User: The target is a ComF family protein from Actinomycetes, possibly a single domain of it, and the binder is a nanobody.

Target sequence: MATPCPCCRGSKGRGKYLCLACWSSLPGFTRRALNRRDSHAMARLRELHRQIATGVPMSEIRVTP

Starting nanobody: QVQLQESGGGSVQAGGSLTLSCAASGYTDSIIIMGWFRQAPGKENEGVAAIGIGGGSTTYADSVKGRFTISRDNAKDTVYLRMNSLKPEDTAIYYCASLNESSDDYQLDEYWGQGTQVTVSS

In silico complex, binder last:
């Protein structure tokens, strides 16, 4: 089932954090940090969701590496 | 696709213990991390604990360190959250989540369960 992108409310694939357009708007270092495969990955996802919910511009979003 | 089912929630007195379970089914070979979040009334969703499936490393919120333990049954694609020394402020809906490898390689996939209520009475 497709789900709304939390950033733009457009359609995203099931399971994706963001639609491709919104994902591509993140800084490269933020995308790399979100993709790290360690036990902090879920905390980084929460950091992402919180910043989107509070309106931080996509180009300024950072998560703890 | 992965489906996550939580169980083990309920009501206990302060100081008591509960163990939550989260069973994953479907395309579970892609799971790399599983963990728990919780949502208390009037508060933001907060991460509680996470465990890496391949390497076994764990992470805990400061508020639960020393009281909660996350563990995994490798054979069953199931994670557990053992919660000891429960406090009224632990009252929340607890959600299981997984992060998965994706075929497109540029972002991980997230899956969430429906949640299980934990209520701690003083």
């Amino acid at each position: 089932m497709a789900t709304p992108c939390p950033c733009c409310r457009g359609s995203k694939g099931r399971g994706k954090y963001l639609c491709l357009a919104c994902w591509s708007s993140l800084p490269g270092f933020t995308r790399r940090a979100l993709n790290r495969r360690d036990s902090h990955a879920m905390a980084r996802l929460r950091e992402l969701h919180r910043q989107i919910a509070t309106g931080v511009p996509m180009s300024e979003i950072r998560v703890t590496p | 696709q992965v489906q996550l089912q939580e169980s083990g929630g309920g009501s206990v007195q302060a100081g008591g213990s509960l163990t939550l379970s989260c069973a994953a089914s479907g395309y579970t070979d892609s799971i790399i991390i599983m963990g728990w979040f919780r949502q208390a009334p009037g508060k933001e969703n907060e991460g509680v604990a996470a465990i890496g499936i391949g390497g076994g490393s764990t992470t805990y919120a400061d508020s639960v360190k020393g009281r909660f333990t996350i563990s995994r049954d490798n054979a069953k694609d199931t994670v557990y959250l053992r919660m000891n020394s429960l406090k009224p402020e632990d009252t929340a809906i607890y959600y299981c989540a997984s992060l998965n490898e994706s075929s497109d390689d540029y972002q991980l996939d997230e899956y969430w369960g429906q949640g299980t209520q934990v209520t701690v009475s003083s």

What is the site like?

Advisor: It spans a target loop from Arg14 to Tyr17, another from Arg36 to Ser39, and helical residues including Trp23, Asn35, Ala41, Met42, Leu45 and Arg46. Numbering runs sequentially along each chain, with no antibody scheme. All structures and outcomes here are computed predictions, and none is measured in a lab.

User: What does the replacement Glu110→Val in the binder's CDR3 do?

Advisor: It is expected to leave affinity about the same. An acid gives way to a branched hydrophobic group, but neither version docks convincingly, so there are no reliable contacts to compare. The start remains the parent sequence, on which the next variant is built.

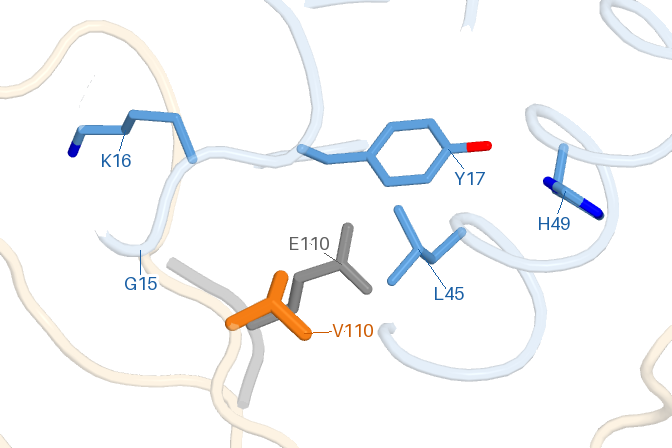
Glu110→Val near target Gly15, Tyr17 and Leu45, with the old side chain gray, the new one orange and target residues blue. These views use one predicted model apiece and draw its polar contacts as dashes; the discussion ignores those that don't recur across predictions.

User: And Ile33→Val in CDR1?

Advisor: No real change in affinity is expected. The side chain is one carbon shorter, the binder's placement remains uncertain, and the parent sequence stays.

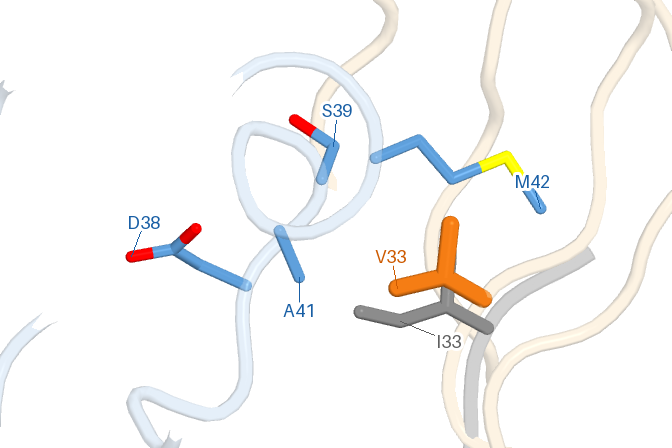
Ile33→Val beside target Asp38, Ser39, Ala41 and Met42.

User: What about Leu99→Phe, Glu101→Asp and Glu110→Val together in CDR3?

Advisor: This variant is expected to enhance affinity, and it becomes the parent sequence. A defined complex now emerges. Binder Phe99 rests against target Tyr17, Ala41, Met42 and Leu45, a largely hydrophobic patch suited to an aromatic ring. Binder Val110 shares Tyr17 and Leu45 and makes a backbone-to-backbone hydrogen bond with target Gly15, while Asp101 forms a salt bridge with target Arg37. Val110 made no difference alone, so one or both of the others seem necessary, but their shares cannot be separated.

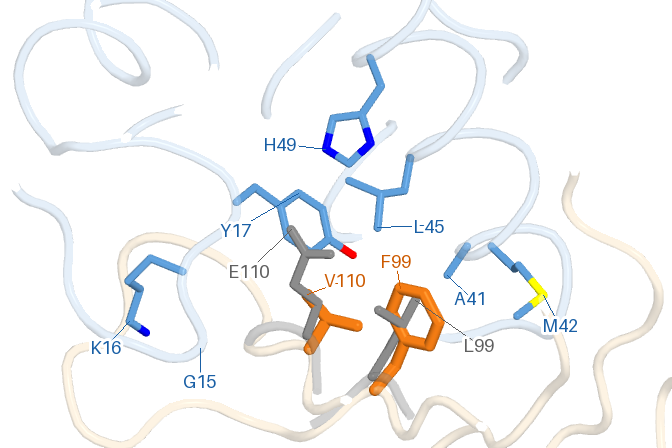
Leu99→Phe and Glu110→Val with target Gly15, Tyr17, Ala41, Met42 and Leu45.

User: How does Ile33→Val fare on this background?

Advisor: Here it is expected to help, and it is carried forward. Both side chains lie against target Asp38 and Ser39, so the contacts do not explain the gain. Since the same replacement was neutral earlier, a small adjustment in shape may matter only once the binder has a settled position.

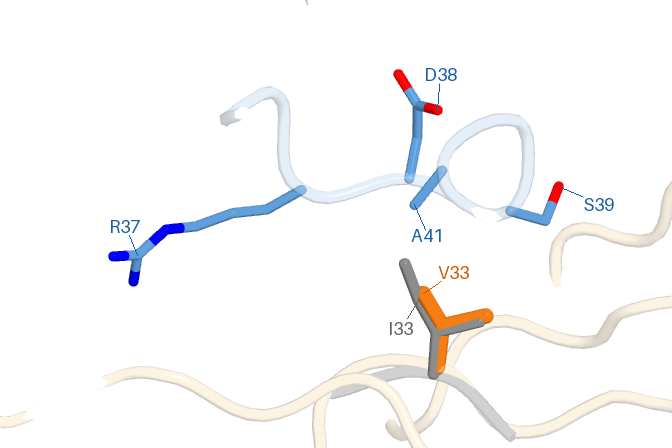
Ile33→Val next to target Arg37, Asp38, Ser39 and Ala41.

User: What of Ile32→Lys, Gly52→Ser and Asp105→Gly, one in each CDR?

Advisor: Together they are expected to enhance affinity, so all three enter the parent sequence. Lys32 leans on target Arg37 as isoleucine did. Ser52 meets target Asp38, whereas glycine only grazed Ser39. Position 105 has no stable target contact before or after. Elsewhere, binder Leu108 gains contact with target Arg37, and Val33 loses target Ser39. A closer fit around this target loop may be responsible, though no single replacement can be credited.

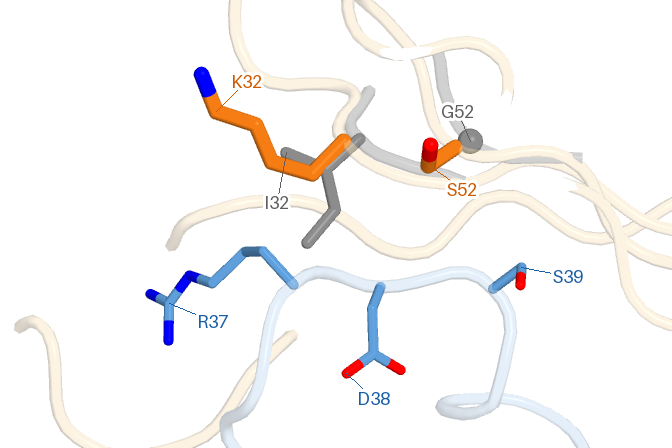
Gly52→Ser and Ile32→Lys alongside target Arg37, Asp38 and Ser39.

User: What happens with Ser52→Gln in CDR2, plus Gln107→Gly and Val110→Asp in CDR3?

Advisor: They are expected to reduce affinity sharply, and the parent sequence is unchanged. The variant has no dependable placement. In the parent, Ser52 touches target Asp38, while Gln107 lies against target Lys16 and Trp23 and hydrogen-bonds to the backbone of Tyr17 and Leu18. Glycine has no side chain to do that, and Asp110 would bring charge to where valine meets target Tyr17 and Leu45. Any of the three could contribute.

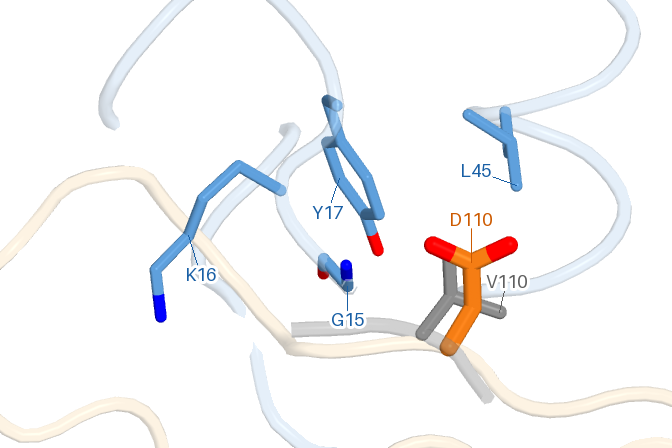
Val110→Asp with target Gly15, Lys16, Tyr17 and Leu45.

User: And Ser52→Leu and Thr59→Ser in CDR2, with Ser102→Gln in CDR3?

Advisor: This set is expected to hurt badly and is dropped. Leu52 still touches target Asp38. Binder Thr59 hydrogen-bonds to target Ser39 and rests against it and His40; Ser59 bonds to the Ser39 backbone but loses His40. Position 102 trades a glancing contact with target Lys16 for a hydrogen bond to Asn35. Target Lys16 also gains binder partners at 103, 104 and 107 while losing its packing with Asp109. Added hydrogen bonds thus guarantee nothing, and the contacts reveal no clear culprit.

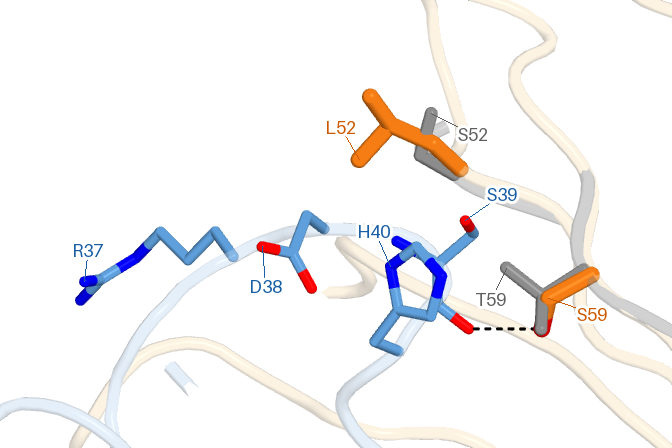
Thr59→Ser and Ser52→Leu near target Arg37, Asp38, Ser39 and His40.

User: What does Tyr106→Ser in CDR3 do alone?

Advisor: It is expected to enhance affinity and joins the parent sequence. Tyrosine lay against target Leu20 and Trp23, with its backbone bonded to Trp23 and Asn35. Serine keeps only the Asn35 bond. Binder Asp104 also loses its salt bridge to target Lys16, and Gln107 loses target Lys16 and Tyr17. In exchange, the backbones of binder Gly105 and Gln107 hydrogen-bond to target Arg37. The smaller residue plausibly lets CDR3 settle toward that arginine, outweighing the losses.

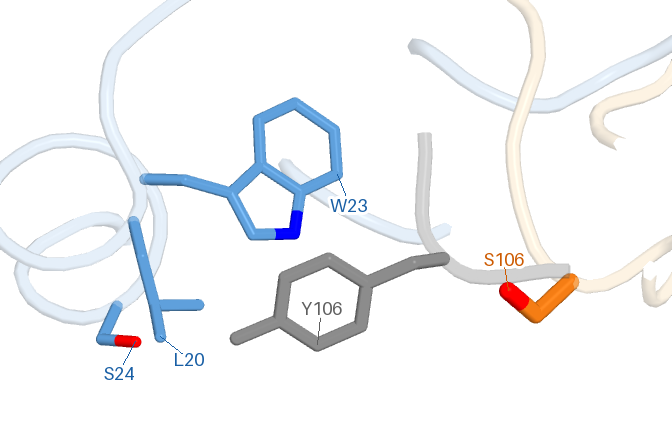
Tyr106→Ser beside target Leu20, Trp23 and Ser24.

User: How about Ser57→Leu in CDR2?

Advisor: Leucine is expected to reduce affinity greatly, so serine stays. Either residue merely brushes target Ser39, leaving the drop unexplained by contacts. A larger, greasy side chain might disturb this glycine-rich binder loop, but that is a guess.

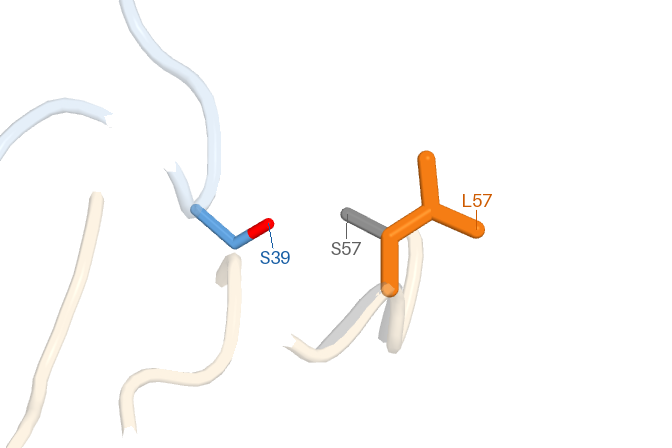
Ser57→Leu next to target Ser39.

User: What follows from Asp101→Phe, Val110→Asn and Tyr111→Arg in CDR3?

Advisor: The combination is expected to hurt severely and is not kept. No reliable complex is predicted, so only the old contacts offer clues. Phe101 cannot maintain the salt bridge to target Arg37, and Asn110 puts a polar amide where valine met target Tyr17 and Leu45. Binder Tyr111 rested on target Arg14 and Gly15, where an arginine could face charge repulsion.

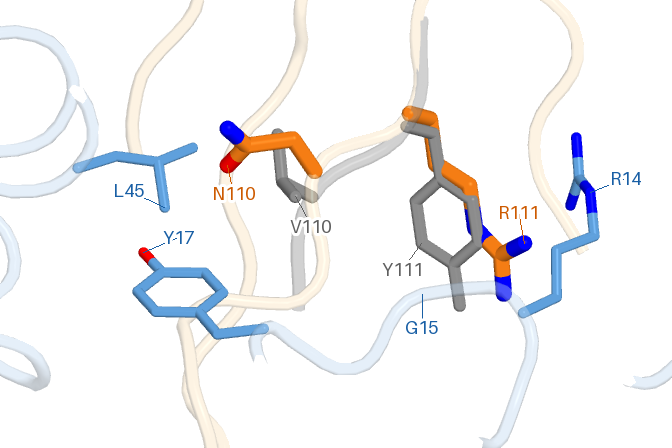
Val110→Asn and Tyr111→Arg, with the variant overlaid on the earlier design's pose, near target Arg14, Gly15, Tyr17 and Leu45.

User: And Val33→Ile in CDR1 with Phe99→Tyr and Gly105→Ser in CDR3?

Advisor: These are expected to reduce affinity by a wide margin, and the parent sequence stands. Ile33 touches target Arg37 as well as Asp38. Tyr99 keeps phenylalanine's partners but brings a hydroxyl to the hydrophobic patch. Ser105 only skims target Lys16, which gains a hydrogen bond from binder Ser102. The backbone bonds from 105 and 107 to target Arg37 vanish, as does the salt bridge from binder Glu44 to target Arg46. Those losses may matter, but cannot be pinned on one replacement.

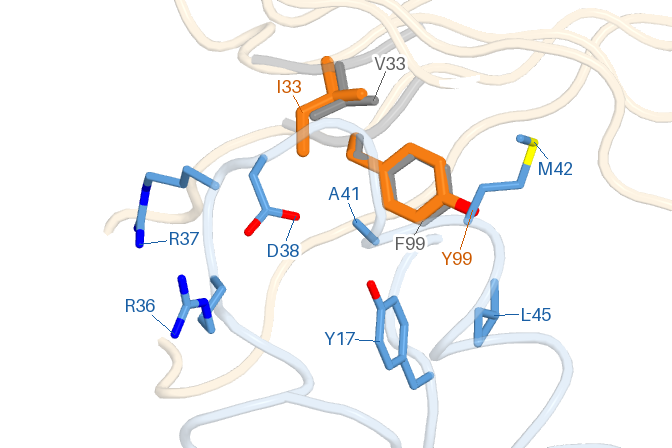
Phe99→Tyr and Val33→Ile among target Tyr17, Arg37, Asp38, Ala41, Met42 and Leu45.

User: What about Phe99→Lys by itself?

Advisor: It is expected to hurt greatly, so phenylalanine is retained. Lysine reaches target Met42 and Leu45 but loses Tyr17 and Ala41. Binder Val33 shifts from target Asp38 to Arg37, Ala41 and Met42, binder Ala50 leaves target Ser39, and Gly105 loses its bond to target Arg37. A flexible, charged chain appears to be a poor substitute for a flat ring on this nonpolar surface.

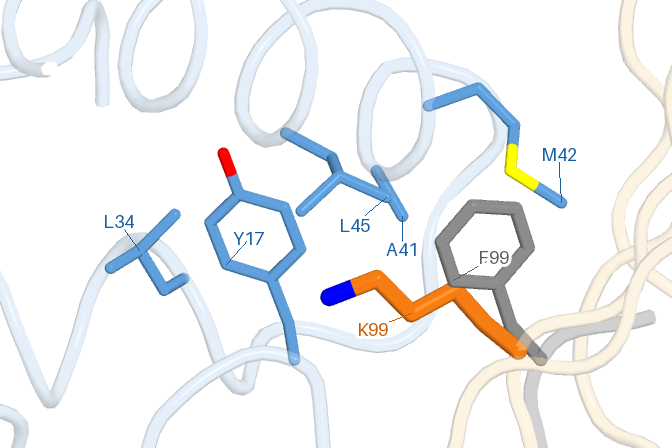
Phe99→Lys with target Tyr17, Leu34, Ala41, Met42 and Leu45.

User: How do Phe99→Leu, Ser106→Tyr and Asp109→Leu in CDR3 fare?

Advisor: They are expected to reduce affinity steeply and are discarded. Leu99 holds target Ala41 and Met42 but misses Tyr17 and Leu45. Tyr106 exchanges the bond to target Asn35 for contacts with Lys16, Leu20 and Trp23. Leu109 still meets target Gly15 and Lys16, without aspartate's salt bridge to the lysine. Again Val33 shifts, and Ala50 and Gly105 lose their target contacts. Poorer hydrophobic coverage, a rearranged loop and the missing charge pair could all contribute.

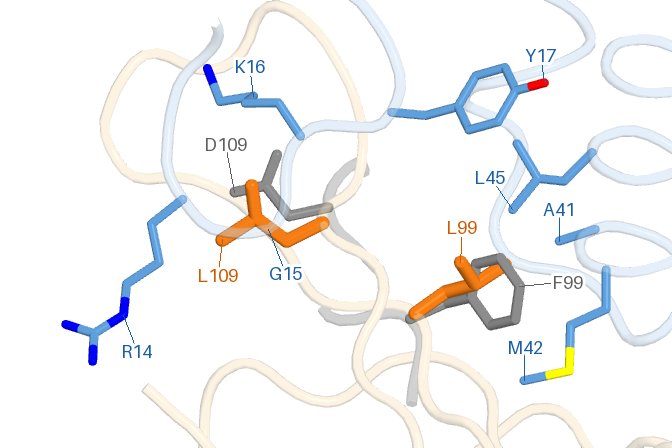
Phe99→Leu and Asp109→Leu near target Gly15, Lys16, Tyr17, Ala41, Met42 and Leu45.

User: What does Gly105→Leu in CDR3 do?

Advisor: This replacement is expected to hurt a great deal, and glycine stays. Leucine lies against target Arg32, and its backbone bonds to target Trp23 instead of Arg37. Binder Gln107 also loses its Arg37 bond, Thr59 its bond to the target's Ser39 backbone, and Tyr111 its contact with target Arg14. Glycine allows backbone shapes that other residues resist, which may be what this loop needs.

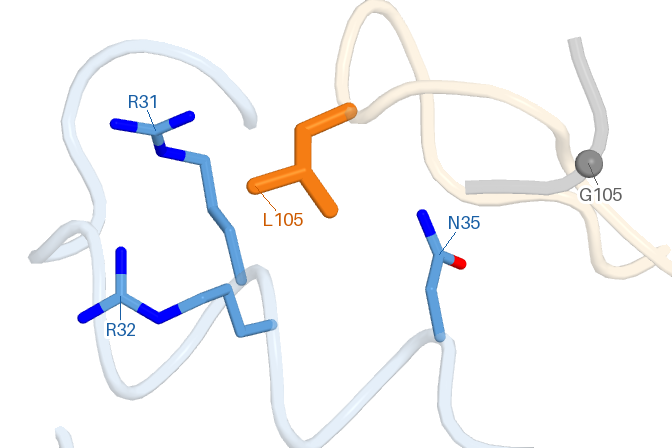
Gly105→Leu, with the old binder overlaid on the new pose, beside target Arg31, Arg32 and Asn35.

User: What about Ser52→Trp in CDR2, with Ala97→Thr and Asp101→Tyr in CDR3?

Advisor: This variant is expected to reduce affinity drastically, leaving the parent sequence as it is. The binder no longer finds a convincing position. In the parent, Ser52 just grazes target Ser39 and Ala97 skims target Met42, so larger side chains might crowd either spot. Tyrosine at 101 lacks the charge for a salt bridge with target Arg37. Both variants that put an aromatic ring there fail to dock reliably, although each carries other replacements.

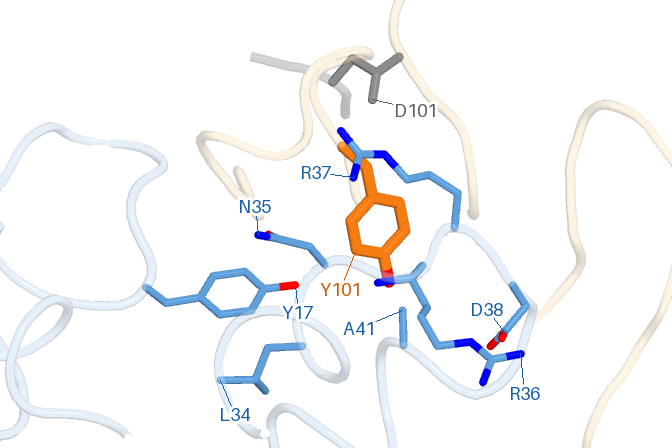
Asp101→Tyr, with the variant overlaid on the earlier design's pose, near target Tyr17, Asn35, Arg37 and Asp38.

User: And Ser106→Val in CDR3?

Advisor: Valine is expected to reduce affinity, so the parent sequence keeps serine. The backbone bond to target Asn35 survives, and contact with Trp23 is added. Binder Val33, Phe37 and Ser102 gain contacts with target Arg37, Arg46 and Lys16, respectively. Yet Gly105 and Gln107 lose their backbone bonds to target Arg37. With either tyrosine or valine, position 106 touches target Trp23 and the Gly105 bond is absent, suggesting that bulk here draws the loop out of a more favorable arrangement.

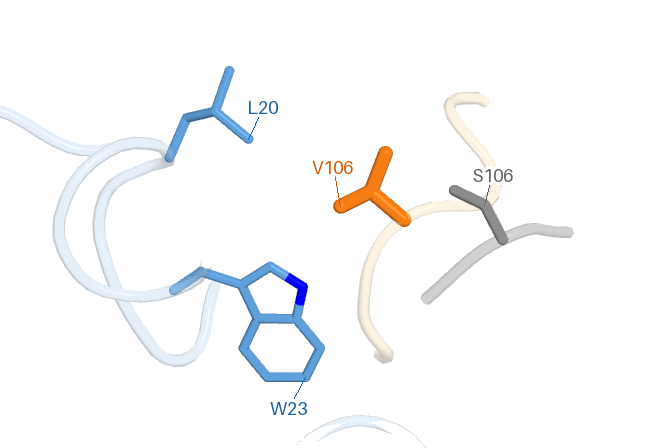
Ser106→Val, with the old binder overlaid on the new pose, beside target Leu20 and Trp23.

User: Which design comes out best overall?

Advisor: It is the one combining Ile32→Lys, Ile33→Val, Gly52→Ser, Leu99→Phe, Glu101→Asp, Asp105→Gly, Tyr106→Ser and Glu110→Val. Its interface is confidently predicted, and its expected affinity is far better than that of the start.

Final nanobody: QVQLQESGGGSVQAGGSLTLSCAASGYTDSIKVMGWFRQAPGKENEGVAAISIGGGSTTYADSVKGRFTISRDNAKDTVYLRMNSLKPEDTAIYYCASFNDSSDGSQLDVYWGQGTQVTVSS

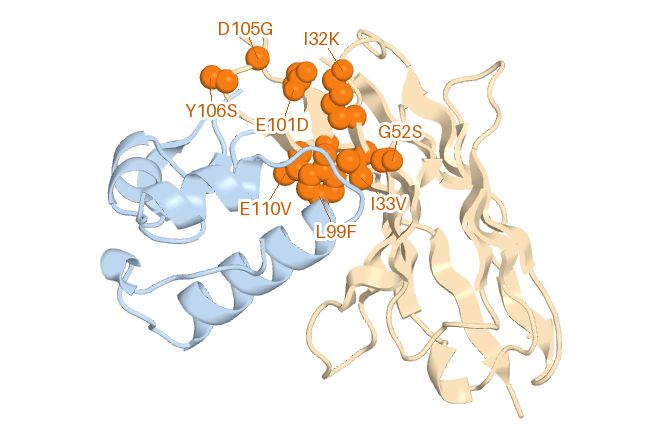
The whole final complex, with the target pale blue, the binder pale orange and side chains that differ from the start as orange spheres.

User: What does this target want from a binder?

Advisor: The predictions favor a hydrophobic center, with binder Phe99 covering target Tyr17, Ala41, Met42 and Leu45, and Val110 beside it. Around that they favor acids facing the target's positive charges: binder Asp101 with Arg37, Asp109 with Lys16, and framework Glu44 with Arg46 and Arg50. Glycine at 105 and serine at 106 appear to let the CDR3 backbone bond to target Arg37, while compact binder residues Val33, Ser52 and Thr59 line the target's Asp38 to His40 stretch.

They disfavor lysine at 99, leucine at 57 or 105, and bulk at 106. Polar residues at 110, aromatic rings at 101 and larger side chains at 52 also look risky, though that evidence comes only from combined replacements.